Researcher: The target is a helix-turn-helix domain-containing protein from Alphaproteobacteria: MHQVSPKTDAALVGDLLCGGEAIAEFLFGDRKFRRKVYNLVEAARLPTFRLGNSIYARKSVLLDWIAAQEKSQTQSLFRAR

The starting nanobody, numbered sequentially, is: QVQLVESGGGLVQAGGSLRLSCAASERYDDIFAMGWFRQAPGKEREFVAAISWILSRTDYADSVKGRFTISRDNNKNTISLQMNSLKPEDTAVYYCAASDSLFAGDSESTYKHWGQGTQVTVSS

Predicted structure:
Amino acid sequence: MHQVSPKTDAALVGDLLCGGEAIAEFLFGDRKFRRKVYNLVEAARLPTFRLGNSIYARKSVLLDWIAAQEKSQTQSLFRAR
Amino acid sequence: QVQLVESGGGLVQAGGSLRLSCAASERYDDIFAMGWFRQAPGKEREFVAAISWILSRTDYADSVKGRFTISRDNNKNTISLQMNSLKPEDTAVYYCAASDSLFAGDSESTYKHWGQGTQVTVSS
Repeated sequence: MHQVSPKTDAALVGDLLCGGEAIAEFLFGDRKFRRKVYNLVEAARLPTFRLGNSIYARKSVLLDWIAAQEKSQTQSLFRAR
Repeated sequence: QVQLVESGGGLVQAGGSLRLSCAASERYDDIFAMGWFRQAPGKEREFVAAISWILSRTDYADSVKGRFTISRDNNKNTISLQMNSLKPEDTAVYYCAASDSLFAGDSESTYKHWGQGTQVTVSS
């Protein structure tokens, strides 16, 4: 098995988004959409974590989550009964 | 309740261009996708284009790819459809639709909110 790098890797640190505005800019293309981010977080629909009063997300985790959501929605349509 | 209002329809010569716009009645933070459908006389309504707010992902019907471009206005809760190289077969009523699903699709059932439509007529 390949060893797992520590989460303090410089690439992992550069992957981090801090705050709803940064996440909104990444997901929706503009900081003004921060309330869409907060709504998703409150509905437990967005993979984020908290450190103190701030919400964080990793770009790579968000991209994986987006891909999983697309796949799940397509599979649900094919398996709908 | 979200109300959608289309504008920009009209009469245009084949080969011409039109730009449709769709505005939501108010800003809704739980709308994540919007799209355009069209219905020609005597035909079923068909998908044209959609845009999701997530990563501004777009999807197009094969019949309009390369000619139509969907975009959104970050300052307003609106989308636009730029229609270039129009053909007589593009003649239809164009409907704007909106969804609380994260991803826009080509299925009408994922769209909960619909506009009244705007007529586009392309003469040869």

Modeller: Every structure and outcome here comes from computational prediction, not from measurement.

Researcher: Could Phe32 to Glu with Trp53 to Lys tighten the binder's hold? Both rings touch target Phe28 and Lys36; Phe32 also reaches target Leu40, and Trp53 target Phe33.

Modeller: No, a looser hold is predicted. The pose shifts, with Glu32 forming a salt bridge to target Lys36 and Lys53 touching target Phe28. The charge pair probably cannot replace the lost packing and backbone hydrogen bonds.

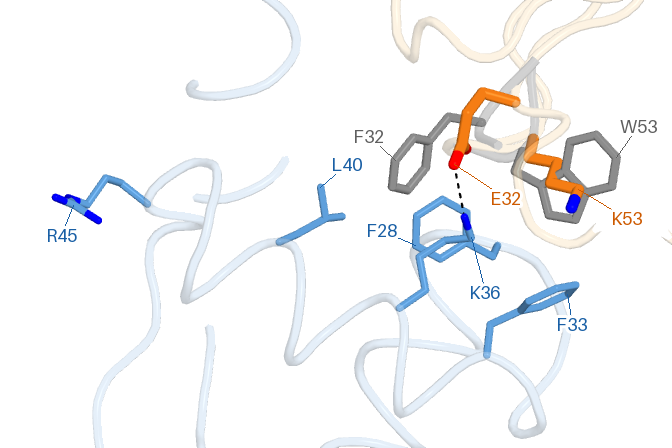
Phe32 to Glu and Trp53 to Lys, old side chains gray and new orange, with target Phe28, Phe33 and Lys36 in blue. Each close-up shows one of several predicted models, with close polar atoms joined by dashes; the text goes by what most predictions agree on, which may be fewer bonds.

Researcher: Is Phe32 to Asn with Leu55 to Gln worth pursuing? Besides that same ring, it replaces a CDR2 leucine touching target Leu27 and Ile66.

Modeller: Not for binding, which is predicted to stay similar. Asn32 hydrogen-bonds to target Lys36. Gln55 keeps a backbone bond to target Leu27, adds a bond to target Phe26 and touches target Leu63, perhaps offsetting the lost ring.

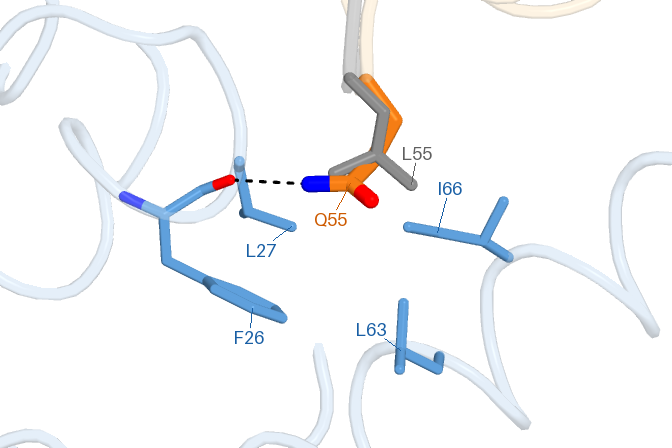
Leu55 to Gln beside target Phe26, Leu27 and Leu63.

Researcher: I'm thinking about Ala33 to Leu and Trp53 to Leu. Ala33 has no steady contact, while Trp53 meets target Phe28, Phe33 and Lys36. Worth it?

Modeller: No real change in binding is expected. Leu53 loses target Phe33 but keeps the other two, so a smaller hydrophobic group apparently suffices. Leu33 makes no lasting contact.

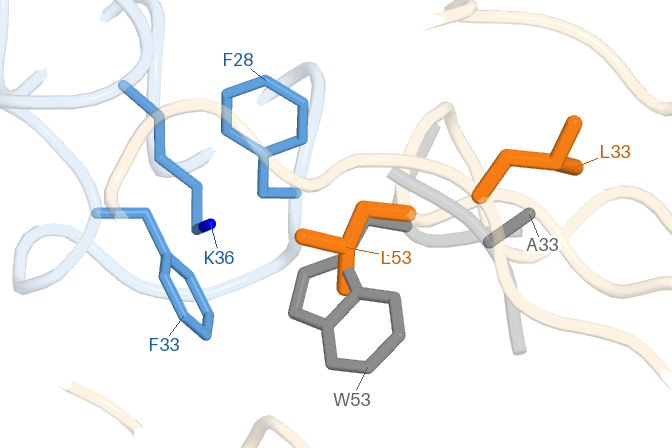
Ala33 to Leu and Trp53 to Leu, with target Phe28, Phe33 and Lys36.

Researcher: Could Ile31 to Gly and Phe32 to Met strengthen the grip? Ile31's backbone hydrogen-bonds to target Lys36, which Phe32 lies against.

Modeller: No, the predicted grip is weaker, and no reliable pose emerges. Glycine may loosen CDR1, and methionine lacks the ring's flat face.

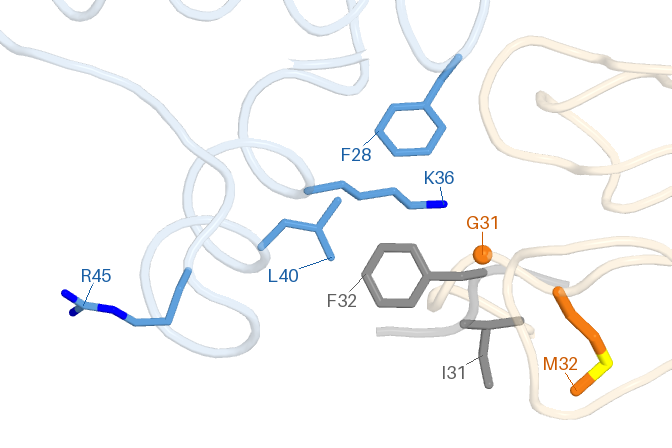
Ile31 to Gly and Phe32 to Met, with target Phe28, Lys36 and Leu40.

Researcher: Is Asp29 to Ser with Asp30 to His worth pursuing? Asp29 rests against target Arg35, and Asp30 grazes target Asn39.

Modeller: No, predicted binding is far worse, and the binder's placement is uncertain. Removing two negative charges may weaken attraction to target Arg35 and Lys36.

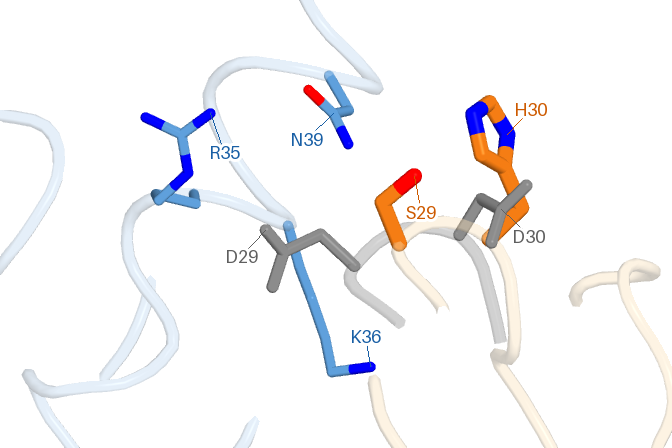
Asp29 to Ser and Asp30 to His, overlaid on the earlier pose near target Arg35 and Asn39.

Researcher: What about Tyr28 to Ser and Ile54 to Arg? Tyr28's backbone bonds to target Lys36, and Ile54 sits against target Phe28 and Ile66.

Modeller: Probably not; binding is predicted to fall sharply. There is no dependable pose, but a long, charged arginine likely suits that hydrophobic patch poorly.

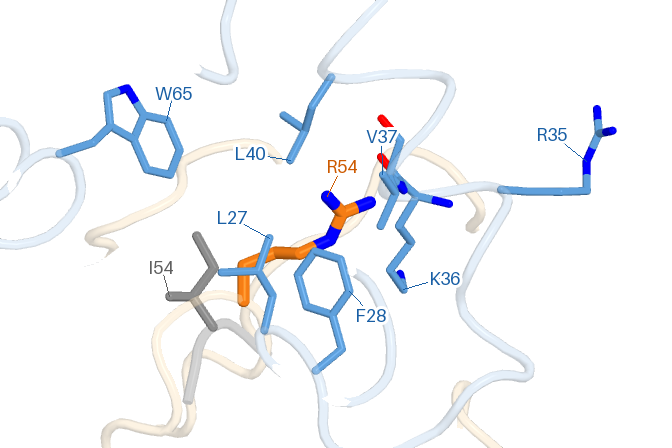
Ile54 to Arg, overlaid on the earlier pose near target Leu27, Phe28 and Trp65.

Researcher: Could Tyr28 to Thr and Leu55 to Arg give a tighter hold? Their backbones bond to target Lys36 and Leu27 respectively, and Leu55 packs against target Leu27 and Ile66.

Modeller: Yes, a tighter hold is predicted, and this becomes the current lead. Both backbone bonds survive. Position 55 loses its packing, while binder Ile54 gains target Leu27 and binder Leu102 gains target Gln69. The loops may settle better, though neither edit can be credited alone.

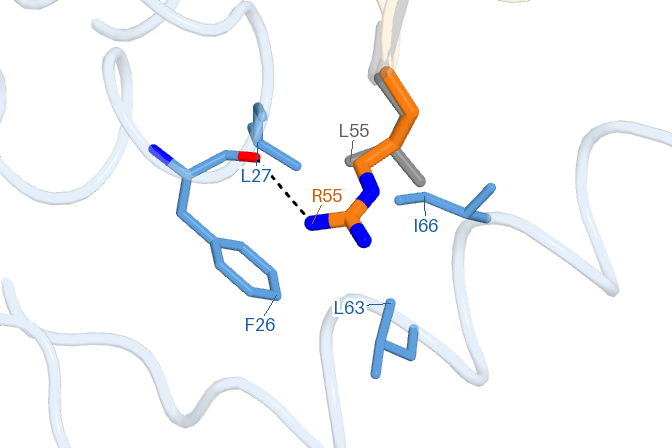
Leu55 to Arg beside target Phe26, Leu27 and Ile66.

Researcher: Building on Thr28 and Arg55, is Arg55 to His with Asp100 to Pro worth pursuing? Arg55 has that backbone bond to target Leu27, and Asp100 one to target Arg45.

Modeller: No, it is predicted to bind far worse, without a settled pose. Proline restricts the backbone and lacks an amide hydrogen, so it may distort CDR3, though histidine could contribute.

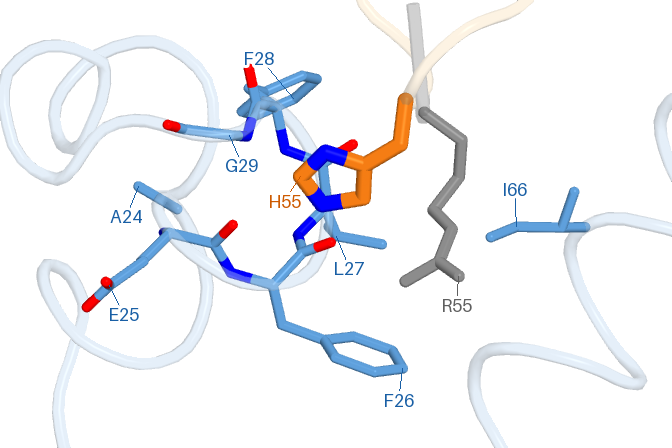
Arg55 to His, overlaid on the earlier pose near target Phe26 and Leu27.

Researcher: I'm considering Asp29 to Leu and Asp30 to Gln, where the aspartates touch target Arg35 and brush target Asn39. Worth it?

Modeller: Probably not; a steep fall in binding is predicted. The new contacts are uncertain, but again the acidic pair may be needed opposite a positive surface.

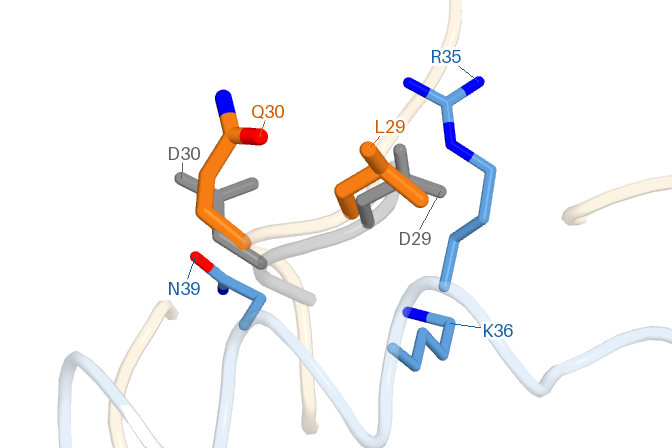
Asp29 to Leu and Asp30 to Gln, with target Arg35, Lys36 and Asn39.

Researcher: Could Asp30 to Leu and Ile54 to Thr tighten the hold? Asp30 skims target Asn39, and Ile54 contacts target Leu27, Phe28 and Ile66.

Modeller: No, the modelled hold is far looser, with no trustworthy placement. Both the lost charge and a smaller, polar residue on the hydrophobic patch could be responsible.

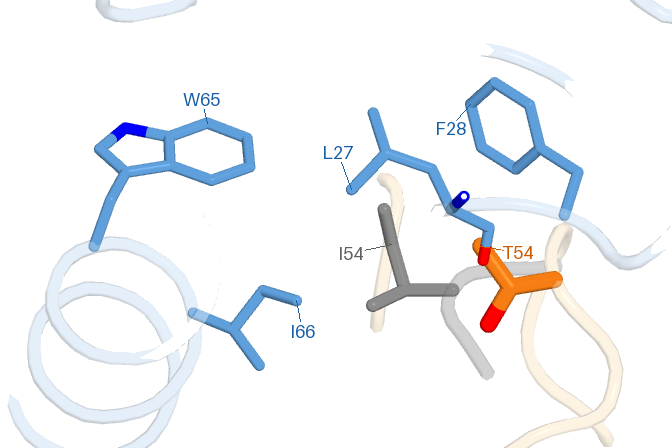
Ile54 to Thr, overlaid on the earlier pose near target Leu27, Phe28 and Ile66.

Researcher: Does Phe32 to Ile with Leu102 to Asp merit pursuit? Phe32 covers target Phe28, Lys36 and Leu40, and Leu102 meets target Trp65 and Gln69.

Modeller: No, computed binding is far worse, and the pose is unresolved. Burying aspartate against tryptophan is probably costly, and branched isoleucine may fill the ring's space badly.

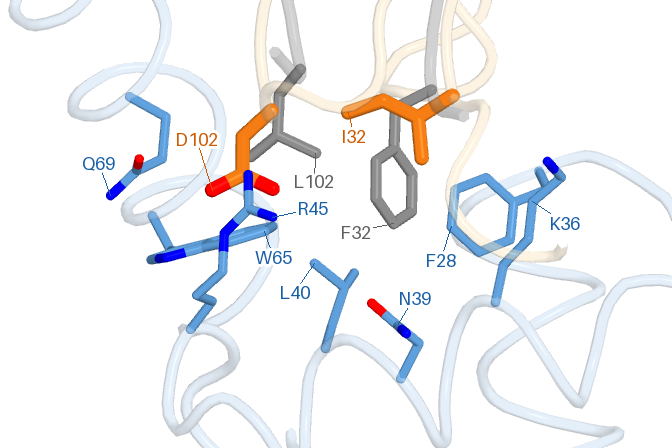
Phe32 to Ile and Leu102 to Asp, overlaid on the earlier pose near target Phe28, Leu40 and Trp65.

Researcher: Would Trp53 to Leu with Phe103 to Lys be worth it? Trp53 touches target Phe28, Phe33 and Lys36, and Phe103 lies along target Ile66, Gln69 and Glu70.

Modeller: Probably not; binding is expected to drop greatly, and no clear pose appears. Leu53 is tolerated in an earlier variant, so suspicion falls on losing Phe103's ring against the target helix.

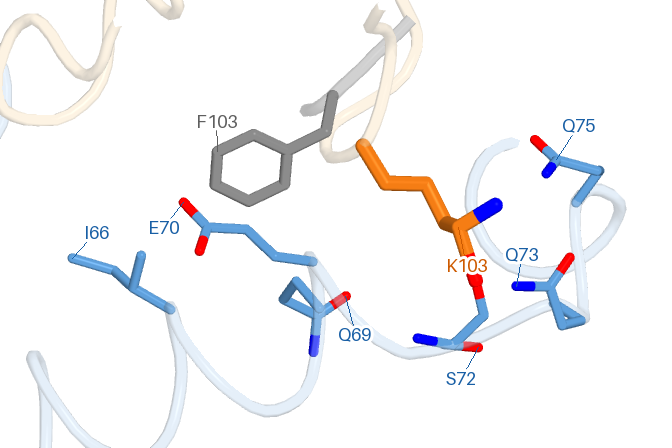
Phe103 to Lys beside target Ile66, Gln69 and Glu70.

Researcher: Could Ala33 to Leu and Trp53 to Tyr improve the grip? Ala33 still has no steady partner, and Trp53 has target Phe28, Phe33 and Lys36.

Modeller: Yes, the predicted grip is tighter, and both edits join the current lead. Tyr53 keeps all three partners, Leu33 gains none, and binder Ile54 loses target Leu27. These contacts don't explain the gain.

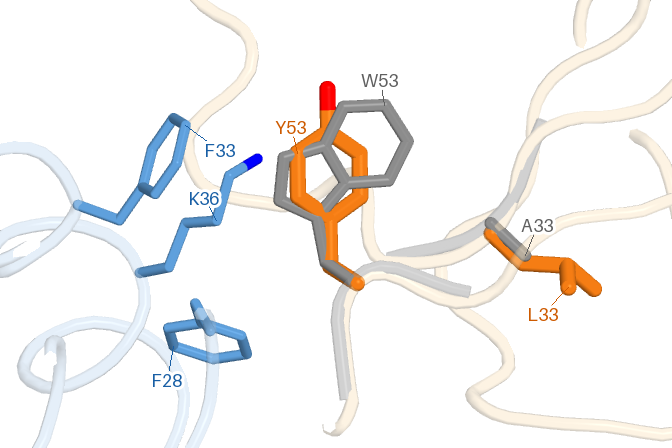
Ala33 to Leu and Trp53 to Tyr, with target Phe28, Phe33 and Lys36.

Researcher: Is Phe32 to Leu with Ile54 to Val worth pursuing? Phe32 now touches target Phe28, Lys36, Asn39 and Leu40, and Ile54 target Phe28 and Ile66.

Modeller: No, it is predicted to bind far worse. Val54 keeps both partners, but Leu32 reaches only target Phe28. Reduced packing likely outweighs a new salt bridge from binder Asp29 to target Arg35.

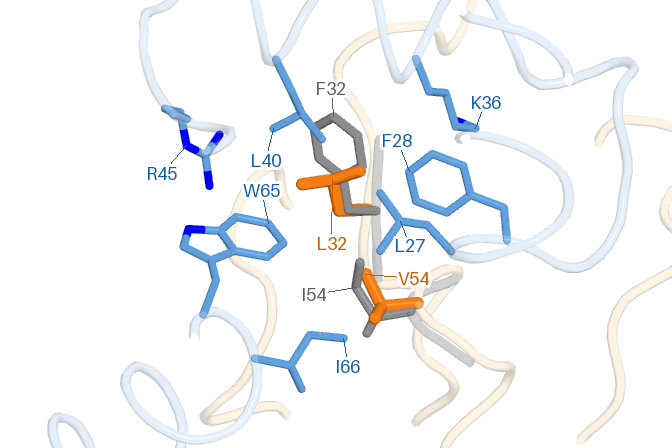
Phe32 to Leu and Ile54 to Val, with target Phe28, Leu40 and Ile66.

Researcher: I'm thinking about Phe32 to Tyr and Thr110 to Asp. Phe32 has those four partners, and Thr110 no stable one. Worth it?

Modeller: Probably not; binding is predicted to fall. Tyr32 hydrogen-bonds to target Lys36's backbone but loses target Asn39, and Asp110 makes no steady contact. The hydroxyl may fit awkwardly, though the added charge could also matter.

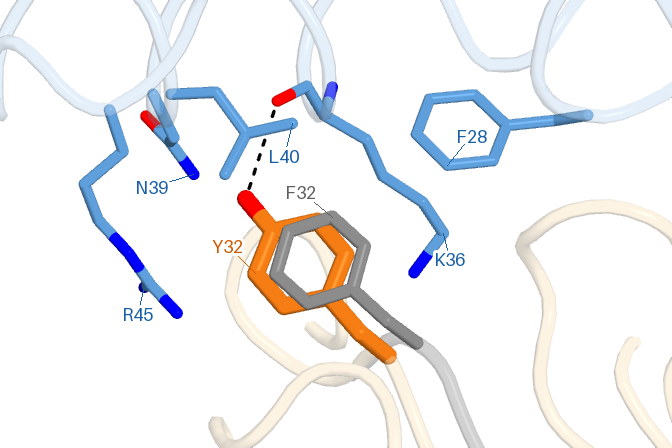
Phe32 to Tyr beside target Lys36, Asn39 and Leu40.

Researcher: Could Ser101 to Glu and Ala104 to Pro tighten the hold? Ser101 lacks a steady contact, and Ala104 leans on target Gln73.

Modeller: No, the predicted hold stays similar, so neither is kept. Glu101 only grazes target Arg45, and Pro104 makes a backbone bond with target Gln73. Binder Phe103 loses packing against target Glu70 and Gln73, perhaps cancelling gains here and elsewhere.

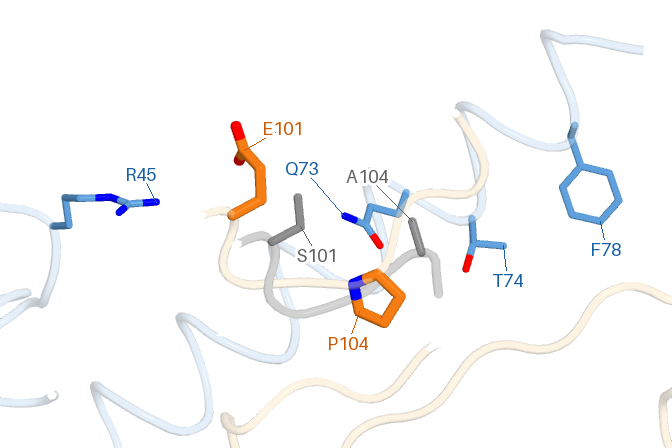
Ser101 to Glu and Ala104 to Pro, with target Arg45 and Gln73.

Researcher: Is Phe32 to Leu with Phe103 to Trp worth following up? Phe32 spans target Phe28, Lys36, Asn39 and Leu40, and Phe103 target Ile66, Gln69, Glu70 and Gln73.

Modeller: No, modelled binding is far worse. Leu32 retains only target Phe28, Trp103 only target Gln73, and binder Arg57 loses its salt bridge to target Glu70. Leucine may be too small and tryptophan too bulky.

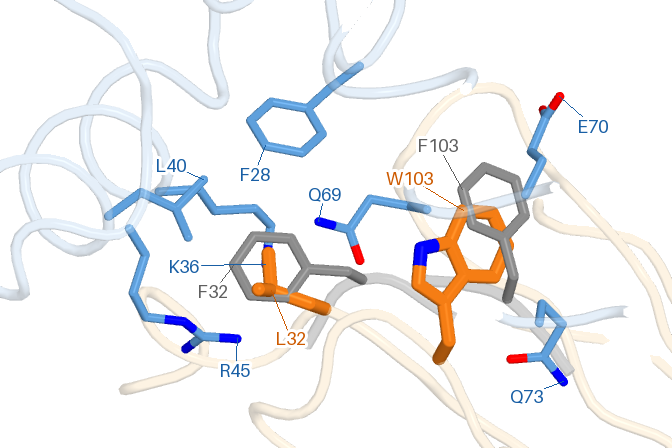
Phe32 to Leu and Phe103 to Trp, with target Phe28, Glu70 and Gln73.

Researcher: Are Thr28 to Gln and Phe32 to Trp worth a try? Thr28's backbone bonds to target Lys36, one of Phe32's four partners.

Modeller: Probably not; a large loss of binding is predicted. Gln28 keeps the bond, and Trp32 loses only target Asn39. The larger ring may strain the fit, but the contacts hardly explain such a drop.

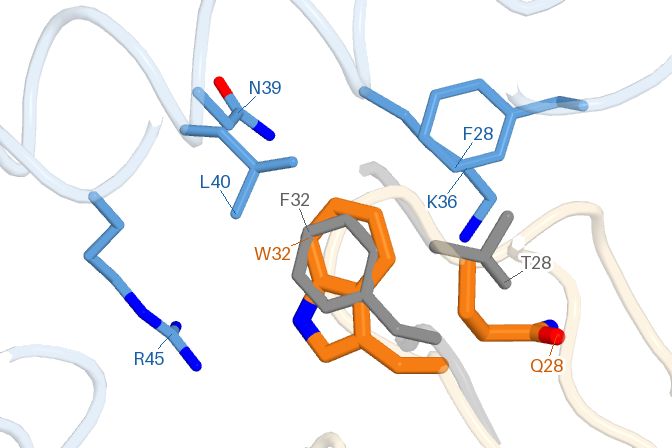
Thr28 to Gln and Phe32 to Trp, with target Lys36, Asn39 and Leu40.

Researcher: Could Tyr53 to Ile and Arg55 to Asp give a firmer hold? Tyr53 meets target Phe28, Phe33 and Lys36, and Arg55 pairs backbones with target Leu27.

Modeller: No, a far looser hold is predicted, with no convincing pose. Isoleucine may pack less well than the ring, and aspartate may be unfavorable near the target's backbone carbonyls.

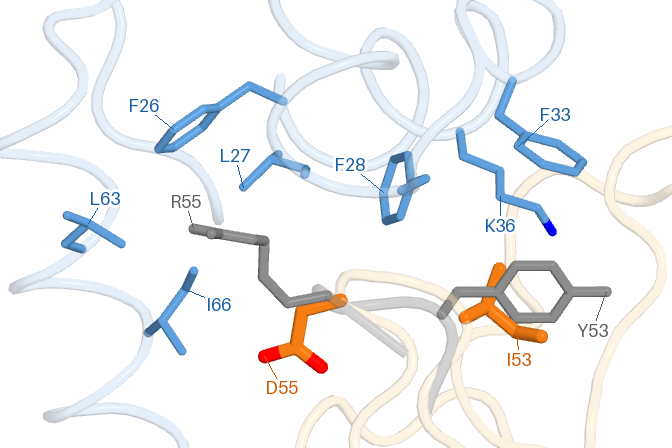
Tyr53 to Ile and Arg55 to Asp, overlaid on the earlier pose near target Leu27, Phe28 and Phe33.

Researcher: Which design comes out best?

Modeller: The one carrying Tyr28 to Thr, Ala33 to Leu, Trp53 to Tyr and Leu55 to Arg. It is predicted to bind far better than the start, with moderate confidence in its interface: QVQLVESGGGLVQAGGSLRLSCAASERTDDIFLMGWFRQAPGKEREFVAAISYIRSRTDYADSVKGRFTISRDNNKNTISLQMNSLKPEDTAVYYCAASDSLFAGDSESTYKHWGQGTQVTVSS

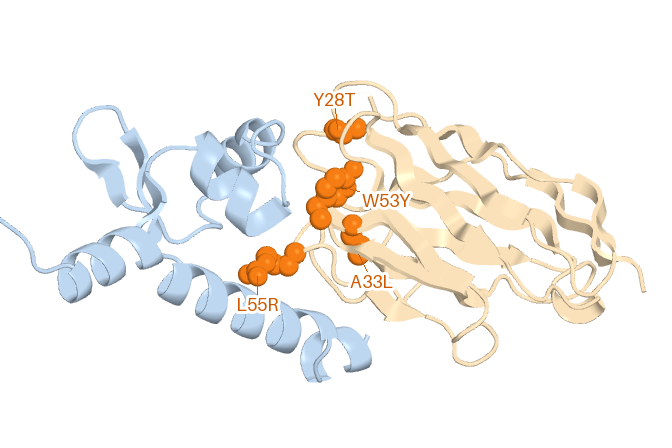
The final complex, target pale blue and binder pale orange, with side chains that differ from the start as orange spheres.

Researcher: What does this target want from a binder?

Modeller: The predictions favor closely sized hydrophobic groups around target Phe28: phenylalanine at binder position 32, tyrosine at 53, where tryptophan or leucine also seems workable, and isoleucine at 54. They favor binder Leu102 and Phe103 along the target helix from Trp65 to Gln73, with binder Arg57 pairing with target Glu70. The binder's acidic Asp29 and Asp30 appear worth keeping near target Arg35 and Lys36. Binder positions 28 and 55 bond through their backbones and allow some variety, with threonine and arginine in the best design.

Since the edits come in pairs, individual preferences are inferences. Still, the predictions favor avoiding a resized ring at 32 or 103, polar or charged side chains at 54, 102 or 103, proline at 100, and loss of the acidic pair in CDR1.